The surface this antibody Fv covers on its target, a helix-turn-helix transcriptional regulator from Campylobacter, centres on a short turn between helices. Two consecutive glycines leave the backbone exposed there, with hydrophobic side chains alongside and basic ones around the rim.

The target sequence: MENKNLNKWLNAKQLRAYLGGISQATLWRYYKRDGKLPQPKRISKSILLWNINEVNQKLGLTSEAETAQGDENER

The starting Fv: VH: EVQLVQSGAEVKKPGESLKISCKGSGYTFNFYAIGWVRQMPGKGLEWMGLIRPKLSEAEYSPSFQGQVTISADKSITTAYLQWSSLKASDTAMYYCARGTDSNARTPSSWGQGTLVTVSS VL: DIVMTQTPLSSPVTLGQPASISCRSSQSLLDEDGITQLSWLQQRPGQPPRLLIYEVSNRASGVPDRFSGSGAGTDFTLKISRVEAEDVGVYYCMQGTQEPATFGGGTKVEIK

Structure prediction before any mutation:
């Protein structure tokens, strides 16, 4: 039985938020240069998606299937 | 309710080490950066740096690079600020603050502060 | 580092009258998403800072509508339309666009 979050895919903006509000430049450095994040799946020339479970595995996280919608209403 | 609760006031001597804490609750700790801000007596605010717990990576303002260590323990939802050797000029109020999901440097919630006094 | 310059240093105001605080940045505060990351903080006497305004003009939760922010480019303004006794304190502008974040020098608002 698969956890339904195993197939969740994040675009760049969603992944940046999921990681604590990193910049696009930091995201690029992490997956292109540093190997800290997995390579994305390219859907089109301009659309990249990351699998959340691959991200968590690369970062050594477990049970991090929570949404990136955190507590935005606390501003 | 988002809360950031800091450890209590400290009175130390020059050369001593210190680690102060900031415990987050009421939100998913790993999703938000925690920043540290210094306020020297009677002075303004100074950004020291931040930690992103999910990444286990700290960023430092140049003035504080090599002067302090910022870290987090995700298992107890706590961020830390530490000195290996305190100086009298480290006497200040220290605040932690949480970012937002869209900007780690928008301090949406603040701790109550930890007064650190370093004197002979 | 982006330098944030606030004026005035002190703003004594009569209860019920407006107050206006200026903040200037040494460079554009637009981030890579096209958002200007300029915030205003309030620090009441003896208290931690509190977020008032983010992204130039958005009031944070629980902030009264007498507080408003405006600006563009490198020039920003915080206005208090009718100063109340609880508004006494020091106000800081802050940029979150690039590392490190930087603050203005603060403006003390007090009742005269």
């Amino acid at each position: 039985m698969e956890n339904k979050n195993l197939n969740k895919w994040l675009n760049a903006k969603q992944l940046r938020a999921y990681l604590g509000g990193i910049s696009q430049a930091t995201l690029w450095r992490y997956y292109k240069r540093d190997g800290k994040l997995p390579q994305p799946k390219r859907i089109s020339k301009s659309i990249l998606l990351w699998n959340i479970n691959e991200v968590n595995q690369k970062l050594g996280l477990t049970s991090e299937a929570e949404t990136a919608q955190g507590d935005e209403n606390e501003r | 309710e988002v809360q950031l609760v800091q450890s209590g006031a400290e009175v130390k001597k020059p050369g001593e080490s210190l680690k102060i804490s900031c415990k987050g609750s009421g939100y998913t700790f790993n999703f938000y950066a925690i920043g540290w801000v210094r306020q020297m007596p009677g002075k303004g605010l100074e950004w020291m740096g931040l930690i992103r717990p999910k990444l286990s990576e700290a960023e430092y303002s140049p003035s504080f690079q090599g002067q302090v260590t910022i870290s987090a323990d995700k298992s107890i939802t706590t961020a830390y600020l530490q000195w290996s050797s305190l100086k009298a000029s480290d006497t200040a109020m220290y605040y932690c603050a949480r970012g937002t999901d869209s900007n780690a440097r928008t301090p949406s919630s603040w701790g109550q502060g930890t007064l650190v006094t370093v004197s002979s | 580092d982006i330098v944030m310059t606030q004026t005035p240093l002190s703003s004594p105001v009569t209860l019920g009258q407006p107050a206006s605080i200026s903040c200037r940045s040494s460079q554009s505060l637009l981030d890579e998403d096209g958002i200007t990351q300029l915030s205003w903080l309030q620090q009441r006497p003896g208290q931690p800072p509190r977020l008032l305004i983010y992204e130039v003009s958005n009031r944070a939760s629980g902030v009264p509508d007498r507080f408003s922010g405006s600006g563009a480019g490198t020039d920003f303004t915080l206005k208090i339309s009718r100063v109340e006794a609880e508004d006494v304190g020091v106000y800081y502008c802050m940029q979150g666009t690039q590392e490190p974040a930087t603050f203005g020098g603060g403006t003390k608002v007090e009742i005269k």

All structures and binding outcomes here were computed from modelled complexes, and none was measured. Numbering runs sequentially along each chain, not by an antibody scheme.

The first candidate, with glycine in place of heavy-chain Ala104, was predicted to leave the complex about as stable as the start. The alanine had only grazed the target's Gly20 and Gly21, whereas glycine made a backbone hydrogen bond with Gly21. Light-chain Glu32 meanwhile lost its contact with target Ser23, perhaps offsetting the gain. The start remained the working design.

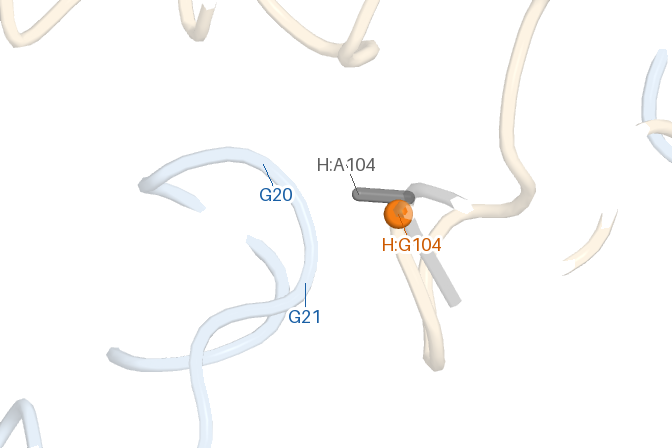
Glycine in place of heavy-chain Ala104 beside target Gly20 and Gly21, with old side chains gray, new ones orange and target residues blue in the close-ups. Throughout, dashed lines are the polar contacts of just the one model drawn; a bond that most other predictions lack is treated as absent in the text.

Next came alanine in place of heavy-chain Phe31, serine in place of heavy-chain Tyr32 and tyrosine in place of light-chain Asp33. Against the working design, this candidate ranked far lower for predicted binding. It could not be placed reliably on the target. The original phenylalanine had rested against target Tyr18 and Thr67, and the aspartate had paired with target Arg16, but no single change could be blamed.

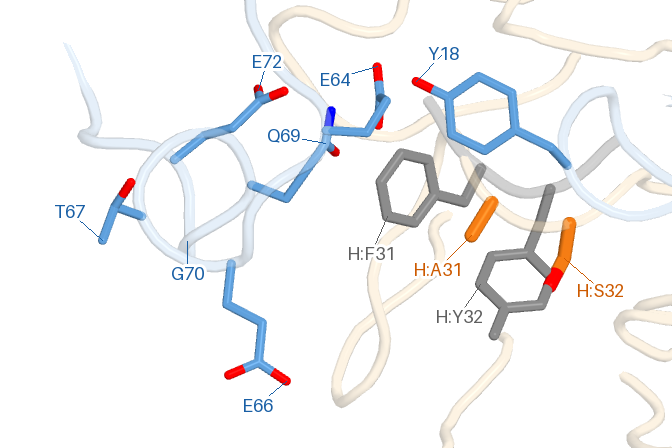
Alanine and serine in place of heavy-chain Phe31 and Tyr32, near target Tyr18, Thr67 and Glu72.

Tyrosine in place of heavy-chain Glu57 left the predicted hold on the target far looser. The glutamate had made a salt bridge to target Lys36 and a hydrogen bond to target Tyr30. No dependable binding mode emerged with tyrosine, suggesting that a bulky neutral ring could not stand in for the carboxylate.

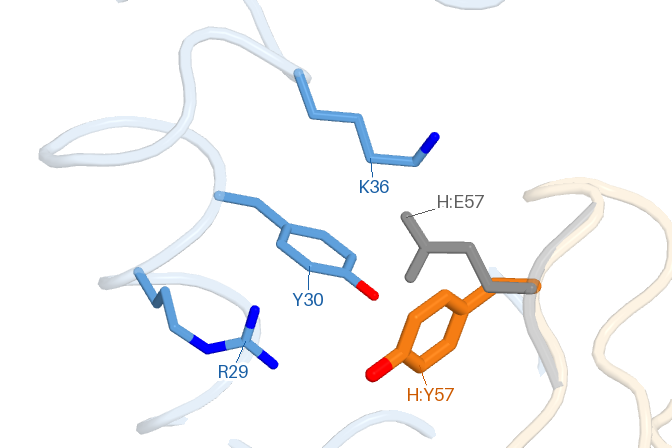
Tyrosine in place of heavy-chain Glu57, laid onto the earlier pose beside target Arg29, Tyr30 and Lys36.

Leucine and asparagine in place of heavy-chain Thr100 and Asp101, with alanine in place of light-chain Tyr54, left the modelled stability essentially unchanged. All three original residues had engaged target Arg75, the aspartate through a salt bridge. Now the leucine met target Glu74 and the asparagine target Ala17, while the alanine found no lasting partner. The arginine contacts seemed replaceable.

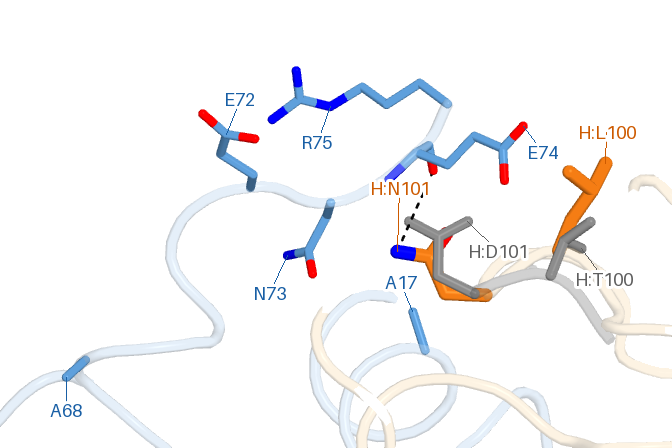
Leucine and asparagine in place of heavy-chain Thr100 and Asp101, near target Ala17, Glu74 and Arg75.

Alanine in place of heavy-chain Phe31, this time alone, ranked higher for predicted binding and became the working design. The ring's packing against target Tyr18 and Thr67 gave way to a faint touch on target Ala17 and Gly20, and the Fv shifted. Removing bulk from the first heavy-chain loop may have allowed a better seating.

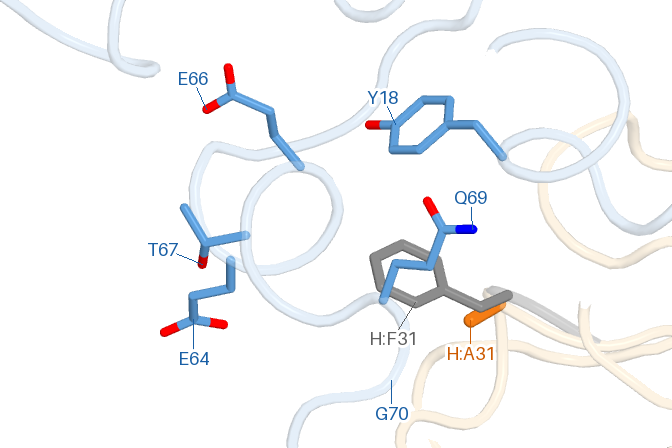
Alanine in place of heavy-chain Phe31, near target Tyr18 and Thr67.

Isoleucine, glutamate and glutamine in place of heavy-chain Tyr27, Leu55 and Asp101 made the expected hold far looser. The model settled on no convincing arrangement. The tyrosine and aspartate had scarcely reached the target, but the leucine had nestled against target Leu19, Tyr30, Lys36 and Leu59. A charge in that largely hydrophobic patch was the likeliest cause, though it was not tested alone.

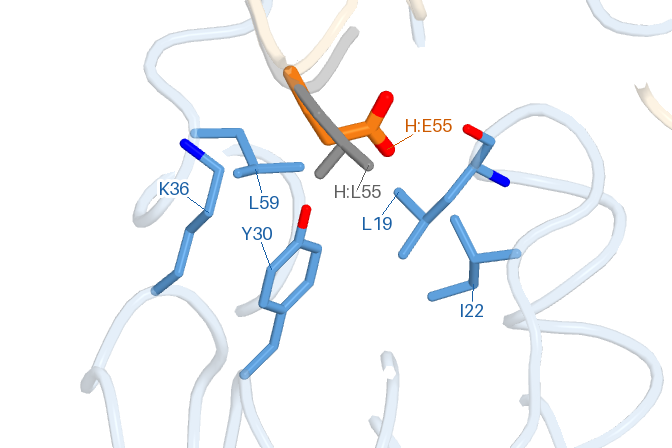
Glutamate in place of heavy-chain Leu55, laid onto the earlier pose among target Leu19, Tyr30, Lys36 and Leu59.

Tyrosine in place of heavy-chain Arg52 was predicted to stabilize the complex greatly, and was carried forward. The ring kept the arginine's packing against target Gly20 and Ile22 but gave up its hydrogen bonds to the glycine backbone. Heavy-chain Glu59 gained a salt bridge to target Arg29, and heavy-chain Ala104 a backbone hydrogen bond to target Gly21. In exchange, heavy-chain Leu55 let go of target Lys36, and heavy-chain Glu57 lost its hydrogen bond to target Tyr30. A flat ring probably suited the exposed turn, covering it without the cost of burying a charge.

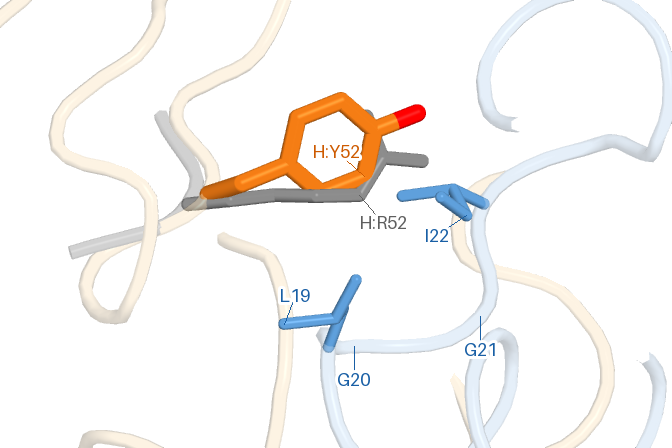
Tyrosine in place of heavy-chain Arg52, beside target Leu19, Gly20, Gly21 and Ile22.

Phenylalanine and arginine in place of heavy-chain Tyr52 and Lys54, with glutamate in place of light-chain Asp33, ranked about level with the working design for predicted binding and were not kept. Each preserved its predecessor's contacts, and the arginine added a salt bridge to target Glu66 without evident net benefit. The tyrosine's ring appeared to matter more than its hydroxyl.

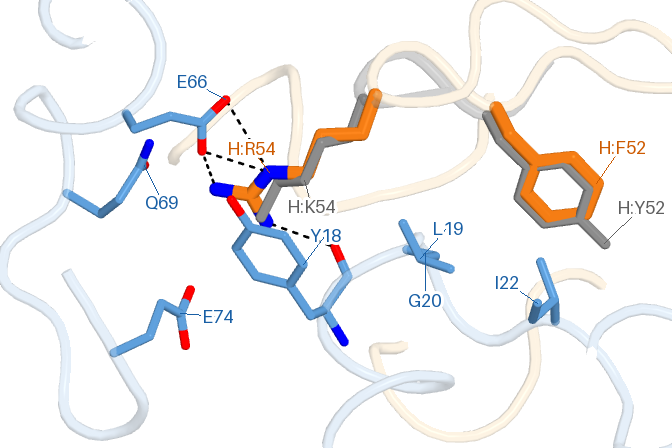
Phenylalanine and arginine in place of heavy-chain Tyr52 and Lys54, near target Tyr18, Gly20, Ile22 and Glu66.

Histidine, serine and tyrosine in place of heavy-chain Tyr27, Ala104 and Arg105 loosened the predicted hold. The serine retained the backbone bond to target Gly21, and neither new ring engaged the target consistently. Heavy-chain Asp101 gained packing against target Ala17, while light-chain Glu32 lost its packing against target Gln24. These small differences did not clearly explain the result.

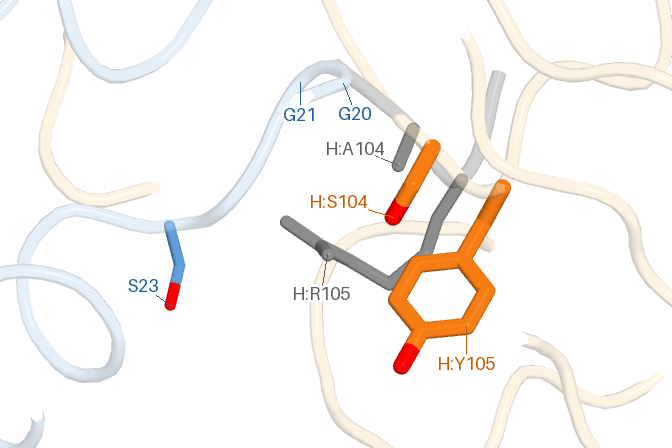
Serine and tyrosine in place of heavy-chain Ala104 and Arg105, near target Gly20, Gly21 and Ser23.

Threonine in place of heavy-chain Ala104 severely destabilized the modelled complex. The alanine's backbone had been bonded to target Gly21, and with threonine the Fv had no trustworthy placement. So close an approach probably left no room for a branched side chain.

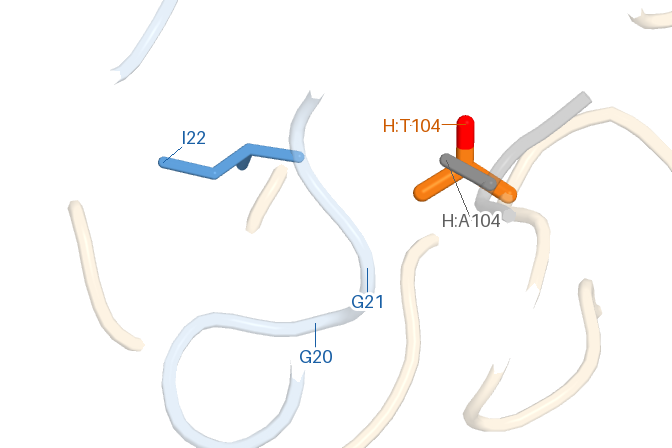
Threonine in place of heavy-chain Ala104, beside target Gly20, Gly21 and Ile22.

Arginine, isoleucine and glycine in place of heavy-chain Tyr52, Ser102 and Asn103 ranked far below the working design for computed binding. The arginine recovered its hydrogen bonds to the turn, but the Fv moved, breaking the links from heavy-chain Glu59 to target Arg29 and from heavy-chain Ala104 to target Gly21. This largely mirrored the earlier exchange at that position, although the other two changes may have contributed.

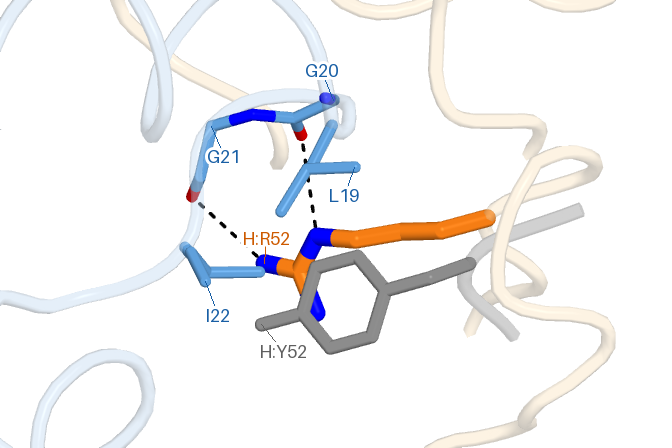
Arginine in place of heavy-chain Tyr52, beside target Gly20, Gly21 and Ile22.

Asparagine in place of heavy-chain Tyr52 left the expected hold looser. It hydrogen-bonded to the backbone of target Leu19 but no longer covered target Gly20 and Ile22, and heavy-chain Glu59 lost its salt bridge. A polar bond was apparently poor compensation for the ring.

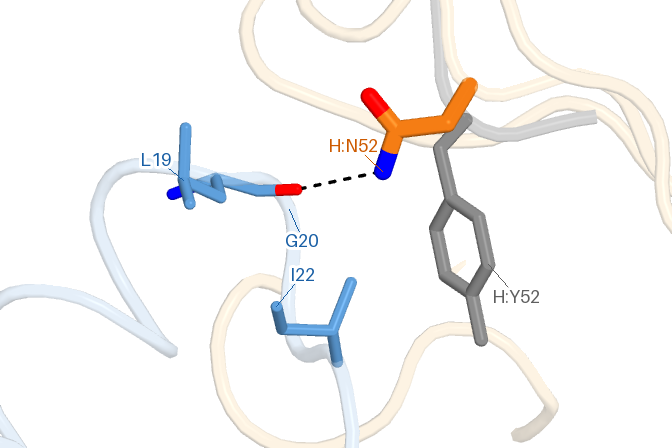
Asparagine in place of heavy-chain Tyr52, beside target Leu19, Gly20 and Ile22.

Lysine, phenylalanine and tyrosine in place of heavy-chain Gly26, Tyr52 and Leu55 were predicted to destabilize the complex greatly. The binding geometry became uncertain. Since the phenylalanine had been tolerated before and the glycine had no stable target contact, suspicion fell on the tyrosine, perhaps too large for the leucine's place among target Leu19, Tyr30 and Leu59.

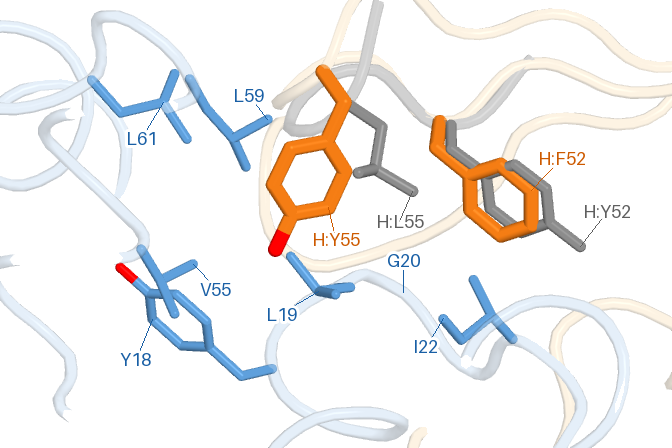
Phenylalanine and tyrosine in place of heavy-chain Tyr52 and Leu55, laid onto the earlier pose near target Leu19, Gly20, Ile22 and Leu59.

Serine, tryptophan and tyrosine in place of heavy-chain Thr28, Tyr52 and Thr100 ranked far lower for predicted binding. Yet the serine reached target Asp71, and the tryptophan still covered target Gly20 and Ile22, adding a bond to the glycine's backbone. The new tyrosine, like the threonine before it, only brushed the turn. The contacts did not account for the drop, though the added bulk may have strained the fit.

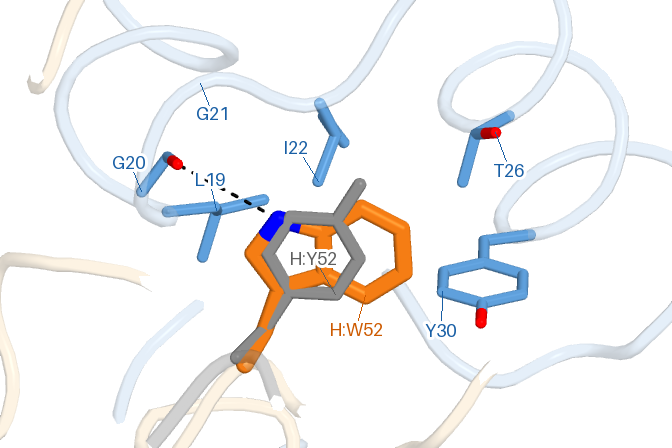
Tryptophan in place of heavy-chain Tyr52, near target Gly20, Ile22, Thr26 and Tyr30.

Arginine and glutamine in place of heavy-chain Lys54 and Asp101, with serine in place of light-chain Glu32, tightened the predicted hold and gave a new working design. Where the aspartate had made only glancing contact, glutamine lay against target Ala17 and hydrogen-bonded to its backbone, while its own backbone bonded to target Glu74. The arginine kept the lysine's contacts with target Tyr18 and Leu61, and the serine stayed against target Gln24 without the glutamate's hydrogen bond. The Fv shifted, and heavy-chain Ala104 now pressed against target Gly21. The glutamine offered a plausible explanation, but its effect was never isolated.

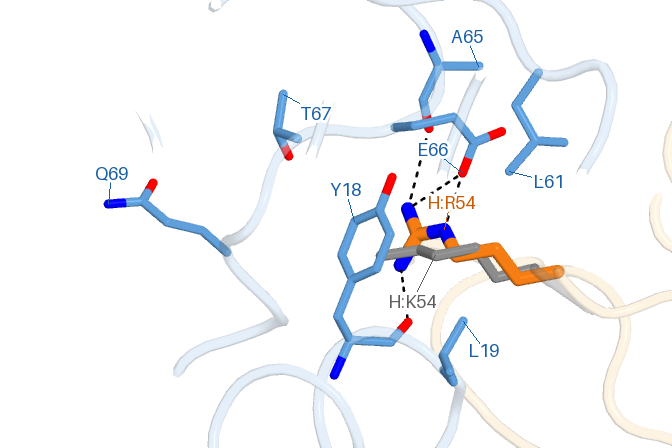
Arginine in place of heavy-chain Lys54, near target Tyr18, Leu19, Leu61 and Glu66.

Asparagine in place of heavy-chain Thr28 left the computed stability about the same and was not kept. Both residues merely skimmed target Asp71, as befits a position at the edge of the interface.

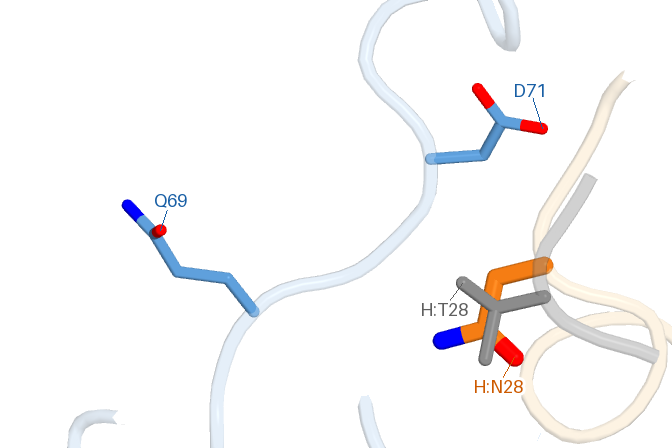
Asparagine in place of heavy-chain Thr28, near target Gln69 and Asp71.

The best design overall thus carried heavy-chain Ala31, Tyr52, Arg54 and Gln101 with light-chain Ser32. It ranked far above the start for predicted binding, and its interface was modelled with confidence.

Its sequence: VH: EVQLVQSGAEVKKPGESLKISCKGSGYTFNAYAIGWVRQMPGKGLEWMGLIYPRLSEAEYSPSFQGQVTISADKSITTAYLQWSSLKASDTAMYYCARGTQSNARTPSSWGQGTLVTVSS VL: DIVMTQTPLSSPVTLGQPASISCRSSQSLLDSDGITQLSWLQQRPGQPPRLLIYEVSNRASGVPDRFSGSGAGTDFTLKISRVEAEDVGVYYCMQGTQEPATFGGGTKVEIK

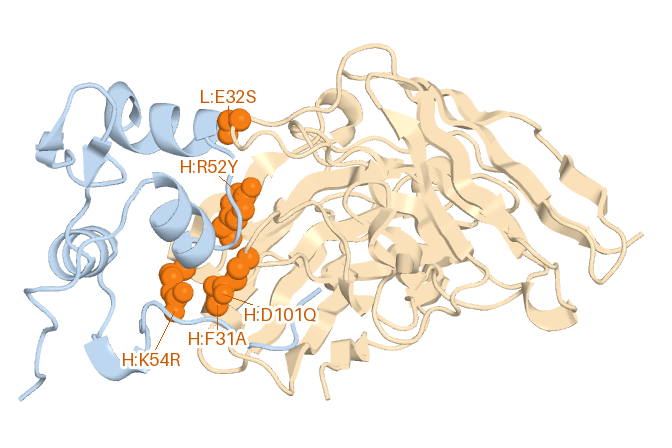
The whole final complex, with the target pale blue, the binder pale orange and side chains that differ from the start as orange spheres.

Against this target, the predictions favored an interface carried mainly by the second and third heavy-chain loops. At heavy-chain 52 they preferred a single aromatic ring over target Gly20 and Ile22, tyrosine or probably phenylalanine. Beside it, the best models kept a long basic residue at heavy-chain 54 against target Tyr18 and Leu61, and leucine at heavy-chain 55 in the hydrophobic patch. They also favored small residues at heavy-chain 31 and 104 and, less certainly, glutamine at heavy-chain 101. Acidic side chains at heavy-chain 57, heavy-chain 59 and light-chain 33 met the target's Lys36, Arg29 and Arg16, respectively.

The predictions argued against arginine or asparagine at heavy-chain 52, tyrosine at heavy-chain 57 and threonine at heavy-chain 104. On the weaker evidence of combined changes, they also disfavored tryptophan at heavy-chain 52 and a charge or large ring at heavy-chain 55. Overall, a close fit over the glycine turn seemed to count for more than extra side-chain hydrogen bonds to it.